A leucine flanked by glutamates, in a loop rich in glycine, marked this site on the Obg domain of the GTPase Obg from Ureaplasma parvum serovar 3. The loop offered a binder nonpolar side chains, negative charges and backbone groups available for hydrogen bonds.

Target sequence: MAFIDKCKIVLIAGNGGDGIVSWRRETHVPEGGPAGGNGGNGGSIWFVGNHNETSLEFLKYKKIIRAKHGEKGDIKNQHGANAEDVFINVPLGTVVYNPITNEILADINIDQQKYLVAQGGLGGHGNTHFKSPFNKAPNLYELGELGENVEVLLELKTI

Starting minibinder, 63 residues: MRYKKYAKRLKEILSQIKYPKEQLMILLESHKKRLERRRLTEEERKEVDEVFDDLYKLVEESQ

Predicted starting complex, target first:
């Protein structure tokens, strides 16, 4: 059985955006309630089986694919924008391996079959999230999560 | 070392706020739990544990 194509590639999903600390400003109220919004989610990276794809050649020279980060939260409790996911078409018959362990991670053999290869990070909570009876004016916020950073080996098999 | 840079950012947040130790521990635990829900390799999990143990010690010793 001959193998036509293989390549190693690094996939870097986007980080989530940070939450923020913000306050409502009202006349004669020194500190209105919290108003910091959550950050948006980072973009994930997917492989998608596509019957029109015939080789992995387009990936051999890229080496690294990155998704965009989610945006930071905003004032007035506005959620930061989510980043778009990245979809990479691969030929049917593509197998995804962990390049260190040689474990098979996915076998992509159905048209439109999706495999999440690198998950984007969740956005962080703004200070509005931390409001409670014990802390009505929180100045806490969460960082956005780191996106996954994954290296895989792709191999196209023919029978 | 991605998680060391992440921990450094979190350390900066902790130094800027004046909250009781218990609330800072809750914040740290929240961040750690969100990371642990992801698909971490054994090496990444060890790194996450190590950097958060350092952060927990920092908060314990700050008061």
């Amino acid at each position: 059985m001959a193998f036509i194509d293989k390549c190693k590639i690094v996939l870097i999903a986007g980080n989530g955006g940070d939450g923020i600390v913000s306050w409502r400003r009202e006349t004669h109220v020194p500190e209105g309630g919290p108003a910091g919004g959550n950050g948006g989610n980072g973009g994930s990276i997917w492989f998608v089986g596509n019957h029109n794809e015939t080789s992995l050649e387009f990936l051999k020279y890229k080496k690294i694919i990155r998704a965009k980060h989610g945006e930071k939260g905003d004032i007035k409790n506005q959620h930061g924008a989510n980043a778009e996911d990245v979809f990479i078409n691969v030929p049917l018959g593509t197998v995804v391996y962990n390049p260190i362990t040689n474990e098979i991670l996915a076998d992509i053999n159905i048209d439109q079959q999706k495999y999440l290869v690198a998950q984007g990070g969740l956005g962080g909570h703004g200070n509005t999230h931390f409001k409670s009876p014990f802390n009505k004016a929180p100045n806490l916020y969460e960082l956005g999560e780191l996106g996954e950073n994954v290296e895989v080996l792709l191999e196209l098999k023919t029978i | 070392m991605r998680y060391k840079k992440y921990a450094k950012r979190l350390k900066e947040i902790l130094s800027q706020i004046k909250y009781p130790k218990e609330q800072l521990m809750i914040l740290l635990e929240s961040h750690k739990k969100r990371l642990e829900r992801r698909r971490l390799t054994e090496e990444e999990r060890k790194e996450v544990d190590e950097v958060f143990d350092d952060l927990y010690k920092l908060v314990e010793e700050s008061q």

All structures and binding outcomes described here were computed, and none was measured.

At the start, the binder's first helix lay along target Y141, L143 and L146, and the following loop reached target L140. Its second helix met target E142, and the next loop placed arginines by target E145 and E148. Each mutant carried one or more swaps in the binder and was compared with the working design, the best one so far.

## Mutant 1: R34Y

Predicted affinity fell slightly with R34Y. In the binder's second helix, R34 had formed a salt bridge with target E142, rested against L122 and hydrogen-bonded to the backbone of G123. Tyrosine cannot supply that charge pairing, but the mutant could not be placed reliably on the target, so the cause remained uncertain.

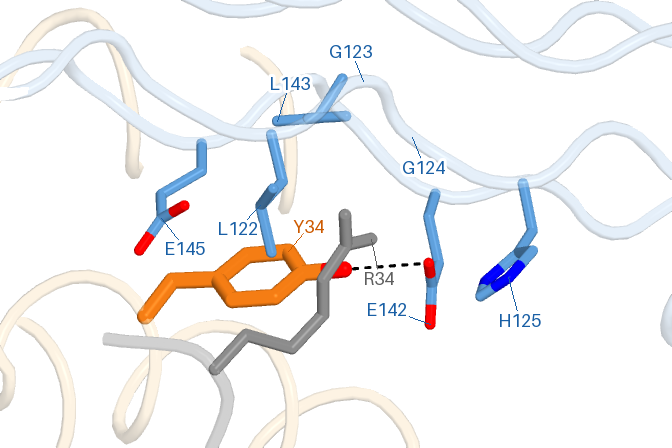
R34Y near target L122, G123 and E142, with the old side chain in gray, the new one in orange and target residues in blue. The close-ups each come from a single predicted structure, whose polar contacts are dashed; the discussion ignores those that don't recur across predictions.

## Mutant 2: I17L/H31V/R38L

The combination I17L/H31V/R38L was expected to hurt binding. Binder I17 had touched target L140, H31 had hydrogen-bonded to the backbone of target L143, and R38 had paired with target E145 while bonding to nearby backbone. Valine and leucine side chains cannot make such polar contacts. With no dependable structure, however, no single swap could be blamed.

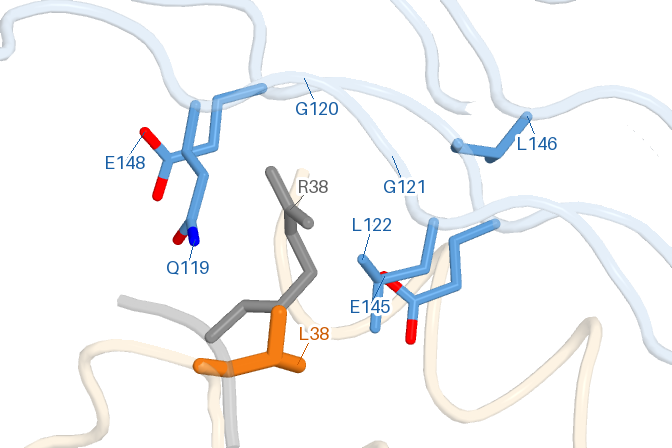
R38L beside target Q119, G120 and E145.

## Mutant 3: R9W

R9W left predicted affinity about the same. In the first helix, the arginine had formed a salt bridge with target D18 and leaned on L143. Tryptophan gave up the bridge, kept L143, and added packing and a backbone hydrogen bond at target Y141. Binder K5 also gained contacts as R2, Y3 and Y6 lost some. The changes may have offset each other, and the starting design stayed.

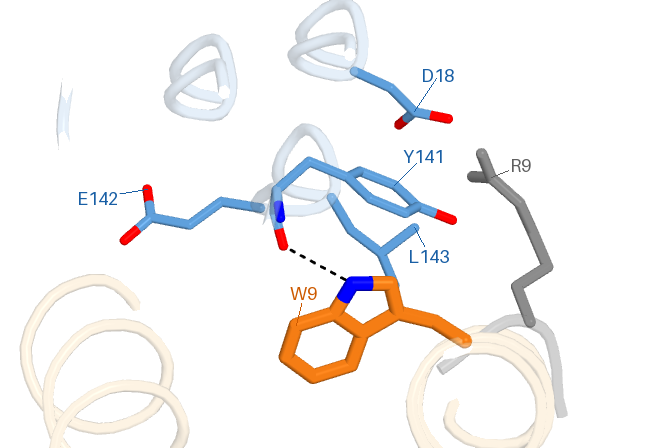
R9W with target D18, Y141 and L143.

## Mutant 4: I17L/Q23E/R38Y

Predicted affinity was lower for I17L/Q23E/R38Y. The swaps altered the loop residue against target L140, put an acid where binder Q23 had grazed target N135, and removed the arginine paired with target E145. A more negative binder might suit this acidic site poorly, but the modelled complex was too uncertain to show what any new side chain did.

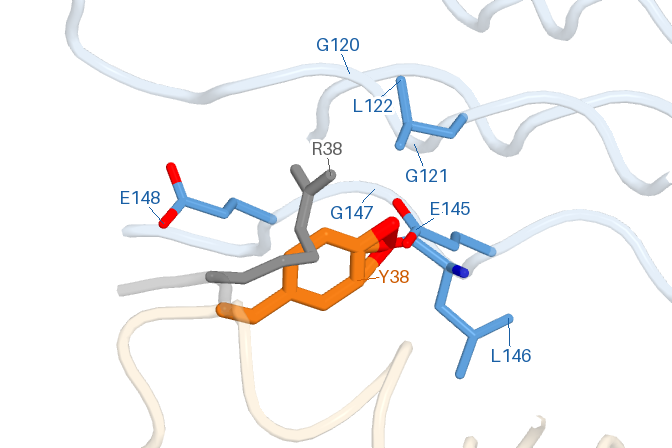
R38Y among target G121, L122, E145 and E148.

## Mutant 5: I17Q/R34L

Together, I17Q/R34L were computed to be roughly neutral and were not kept. Binder Q17 stayed against target L140 and added hydrogen bonding to N139. Binder L34 lost the salt bridge to target E142 but lay against L122, E142 and E145, while binder R37 replaced R38 as the charge partner of E145. The bridge from position 34 thus seemed dispensable, at least when other contacts formed.

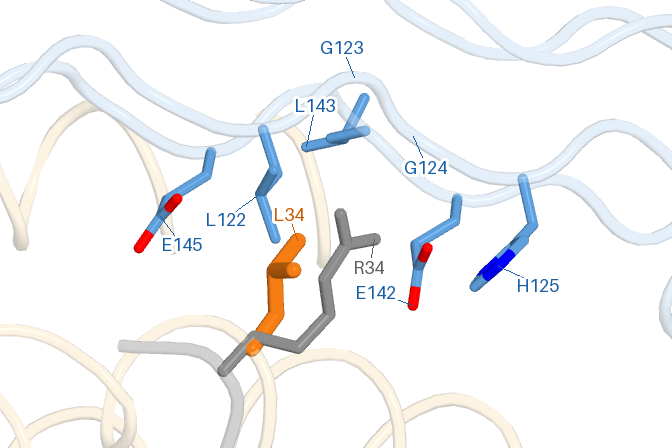
R34L next to target L122, E142 and E145.

## Mutant 6: L35Q

Predicted affinity rose with L35Q, and this mutant became the working design. Neither side chain at this second-helix position made lasting contact with the target. Elsewhere, hydrogen bonds appeared from binder R2 to target N15, Y19 to the target A137 backbone, and R37 to target Q119, while some first-helix contacts disappeared. The benefit was presumably indirect, and the contacts did not clearly explain it.

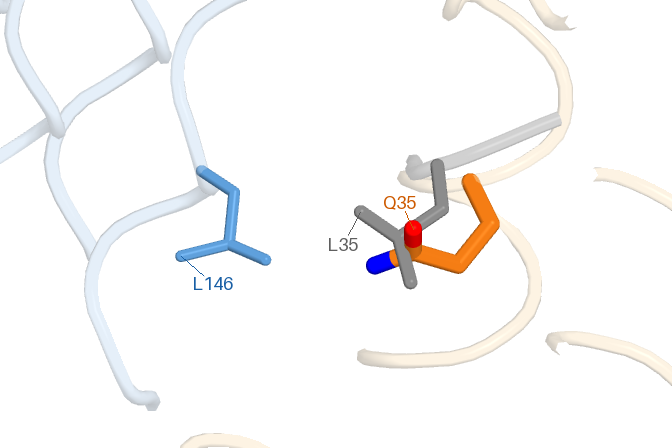
L35Q shown with target L146.

## Mutant 7: R38Q/R39N

The loop swaps R38Q/R39N were computed to be slightly unfavorable. Binder Q38 kept the arginine's contact with target E145 and also reached E148 and the L146 backbone. Binder N39 made a backbone hydrogen bond to target E148, but lacked the arginine's salt bridge there and its bond to the V117 backbone. Losing positive charge beside these glutamates may have outweighed the gains.

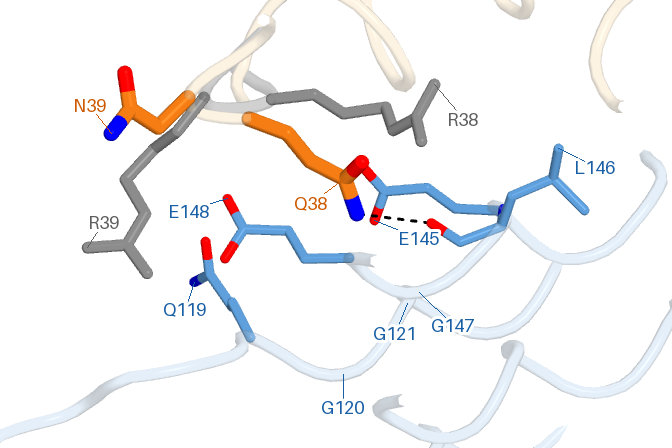
R38Q/R39N near target E145, L146 and E148.

## Mutant 8: Q23H

Q23H made little difference to predicted affinity. In the second helix, glutamine had only brushed target N135 and L140, whereas histidine settled against N135. Meanwhile binder Y19 lost its hydrogen bond to that same asparagine, one of several exchanges across the interface. Contacts seemed to be redistributed without net benefit, and the swap was dropped.

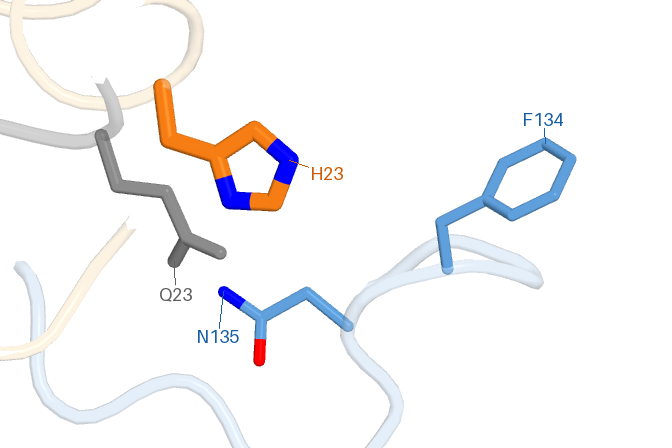
Q23H beside target F134 and N135.

## Mutant 9: I13Y/R34Y/E44R

With I13Y/R34Y/E44R, predicted affinity fell. Binder I13 had rested on target Y141 and L143, R34 had paired with target E142, and E44 in the third helix had no persistent target contact. No trustworthy binding arrangement emerged. R34Y alone had been mildly unfavorable in the starting design, but its share here could not be separated.

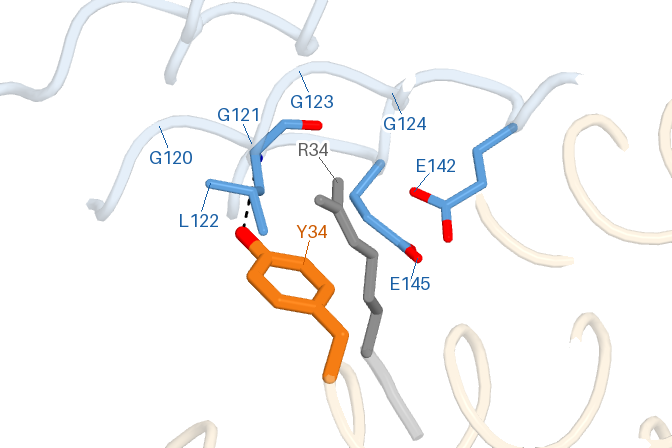
R34Y with target L122, E142 and E145.

## Mutant 10: H31Y/R38Y/L58F

Predicted affinity was far higher for H31Y/R38Y/L58F, and all three swaps entered the working design. Binder R38 had by now only rested against target E145. Y38 hydrogen-bonded to E145 and the target L122 backbone while fitting against G121, E145 and E148. A flat ring can lie close to glycine, and its hydroxyl can bond to polar neighbors, which plausibly suited this spot.

Binder Y31 preserved the histidine's bond to the target L143 backbone, and position 58 in the third helix still had no lasting target contact. This mutant alone could not assign credit. R38Y had also been in mutant 4, so the accompanying changes evidently mattered.

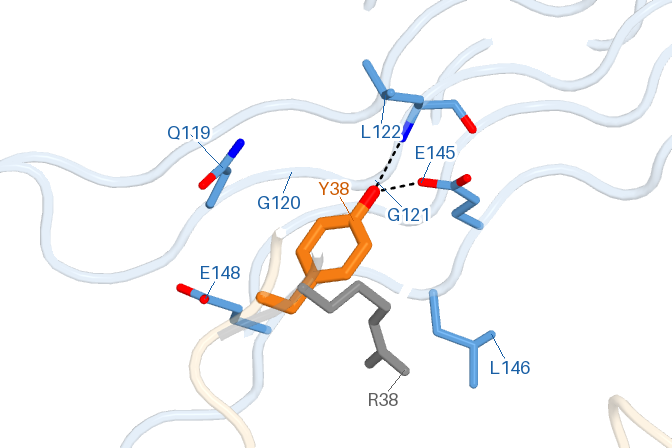
R38Y among target G121, L122, E145 and E148.

## Mutant 11: L27D/Y38N

L27D/Y38N was computed to be unfavorable. Binder D27 still touched target L140 and added F130, but placed a charge against nonpolar side chains. Binder N38 hydrogen-bonded to the backbone of target Q119, G120 and L146, yet lost the ring's contacts with G121 and L122. The binder shifted, and its R9 parted from target D18. Either swap could have been responsible, and the new hydrogen bonds apparently did not compensate.

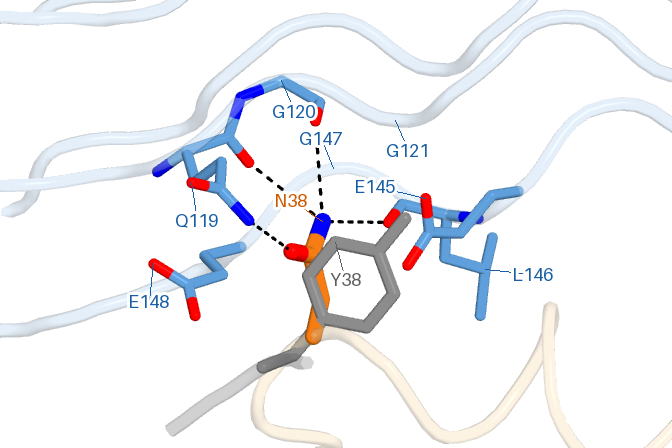
Y38N near target Q119, G120, E145 and L146.

## Mutant 12: Y6N

Predicted affinity fell sharply with Y6N. In the first helix, the tyrosine had spanned target L143 and L146. The smaller asparagine contacted E145 and L146, bonding to the latter's backbone, but no longer reached L143. The binder moved, separating its Y3 from target L146 and breaking the R9 salt bridge with target D18. The ring probably helped seat the whole helix on the leucines.

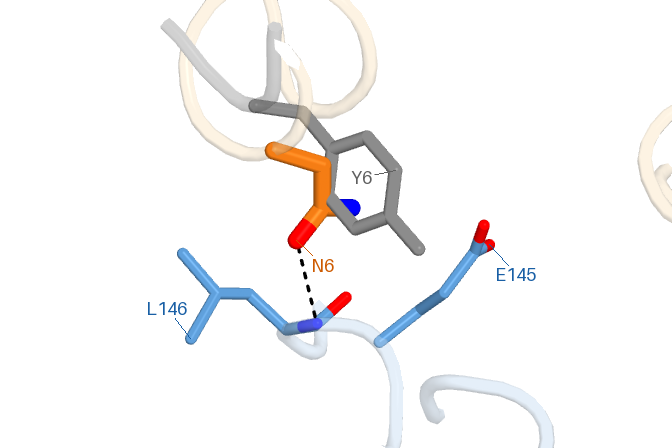
Y6N with target E145 and L146, the old binder overlaid on the new pose.

## Mutant 13: L10I/L24K

The pair L10I/L24K was expected to help slightly and was carried forward. In the first helix, I10 only skimmed target L143, as leucine had. Position 24 in the second helix made no sustained target contact before or after. The contacts offered no explanation for this small gain.

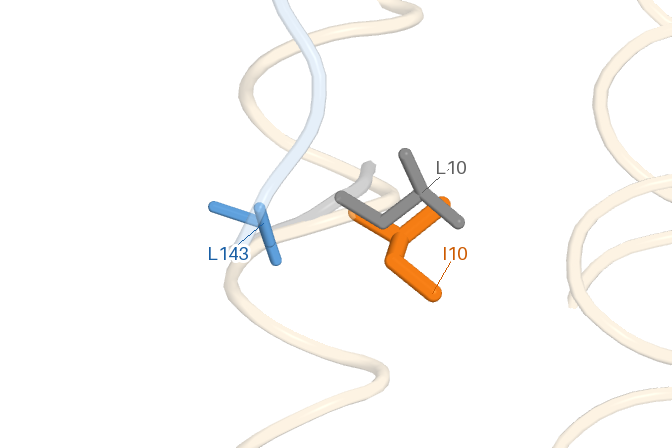
L10I beside target L143.

## Mutant 14: Y31S

Predicted affinity was essentially unchanged by Y31S. The tyrosine's hydrogen bond to the target L143 backbone vanished, and serine made no stable contact in its place. Binder Q16 gained a backbone bond to target N139, while R37 left target L122. Y31 was retained, but its easy replacement suggested that its ring had not driven the gain in mutant 10.

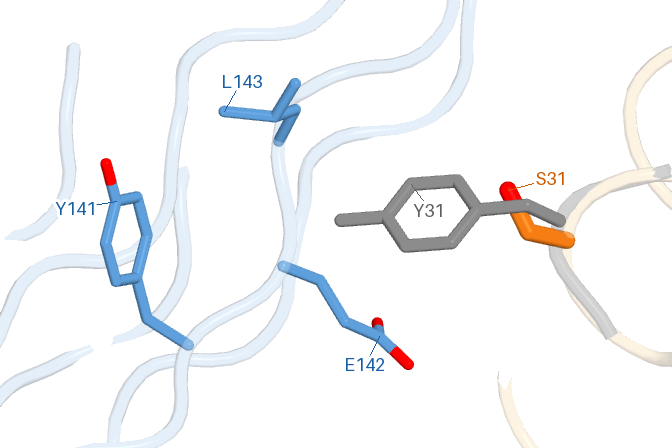
Y31S with target Y141, E142 and L143.

## Mutant 15: Y38R

Y38R, a return to the starting residue, was computed to be strongly unfavorable. Arginine still lay against target E145 and E148 and bonded to the backbone of L146 and G147. It lost the tyrosine's packing against target Q119 and G121 and its hydrogen bonds to L122 and E145. Binder R34 also lost its salt bridge to E145. This single swap isolated Y38 as a major contributor and suggested that fit mattered more here than opposite charge.

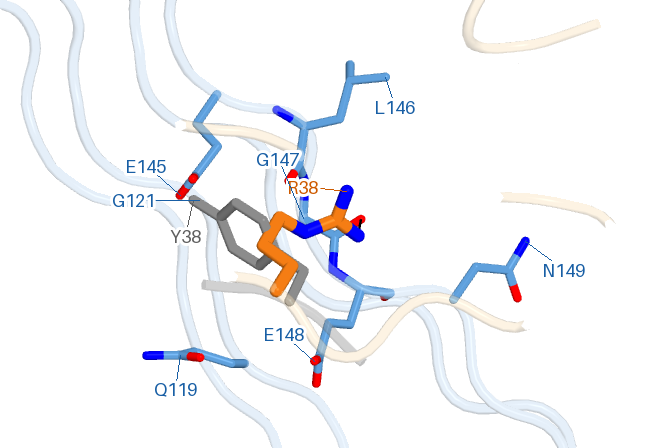
Y38R among target Q119, G121, E145 and E148.

## Mutant 16: R2Q

Predicted affinity was far lower with R2Q. Near the start of the first helix, R2 had lain against target L146 and hydrogen-bonded to the G147 backbone. Glutamine is shorter and uncharged, so lost reach or weaker attraction to the acidic loop may have mattered. The mutant had no reliable placement from which to tell.

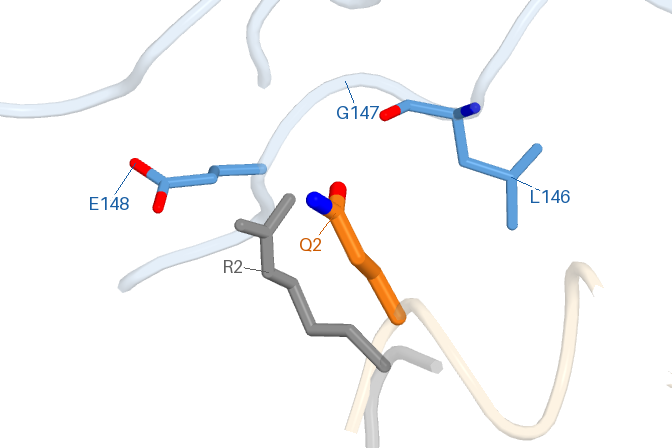
R2Q with target L146, G147 and E148, the old binder overlaid on the new pose.

## What the predictions favored

The best design was mutant 13, carrying L10I/L24K/H31Y/L35Q/R38Y/L58F. Its predicted affinity was far higher than that of the start, and its interface was modelled with confidence.

Final sequence: MRYKKYAKRIKEILSQIKYPKEQKMILLESYKKRQERYRLTEEERKEVDEVFDDLYKFVEESQ

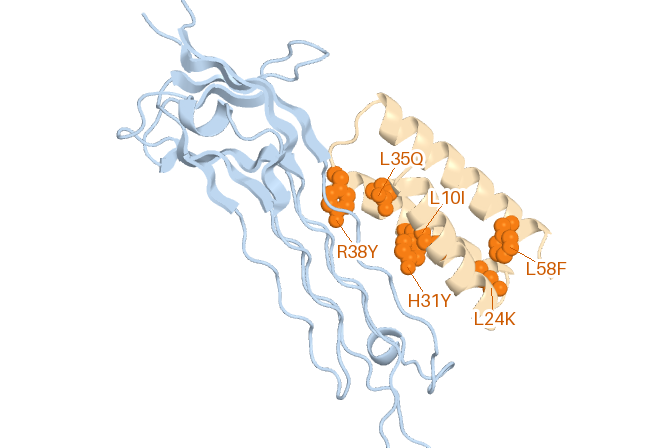
The final complex, with the target in pale blue, the binder in pale orange and side chains that differ from the start as orange spheres.

The predictions favored a first helix that covered target L143 and L146, with arginine at binder position 2 and tyrosine at 6. Binder Y3, I13, I17, Y19 and L27 extended the nonpolar contact across target L146, Y141 and L140, though none was swapped alone. At binder position 38, they favored tyrosine, its ring against target G121, with hydrogen bonds to E145 and the L122 backbone. Around it, binder R34 and R39 paired with the target's glutamates.

Binder positions 9, 23 and 31 each tolerated a different side chain, and glutamine at 35 was expected to help without steady contact. The predictions argued most strongly against shorter polar residues at 2 or 6 and against giving up the tyrosine at 38, even for a positive charge. More mildly, they disfavored tyrosine at 34 and removing both original arginines from the loop at 38 and 39 in exchange for neutral amides.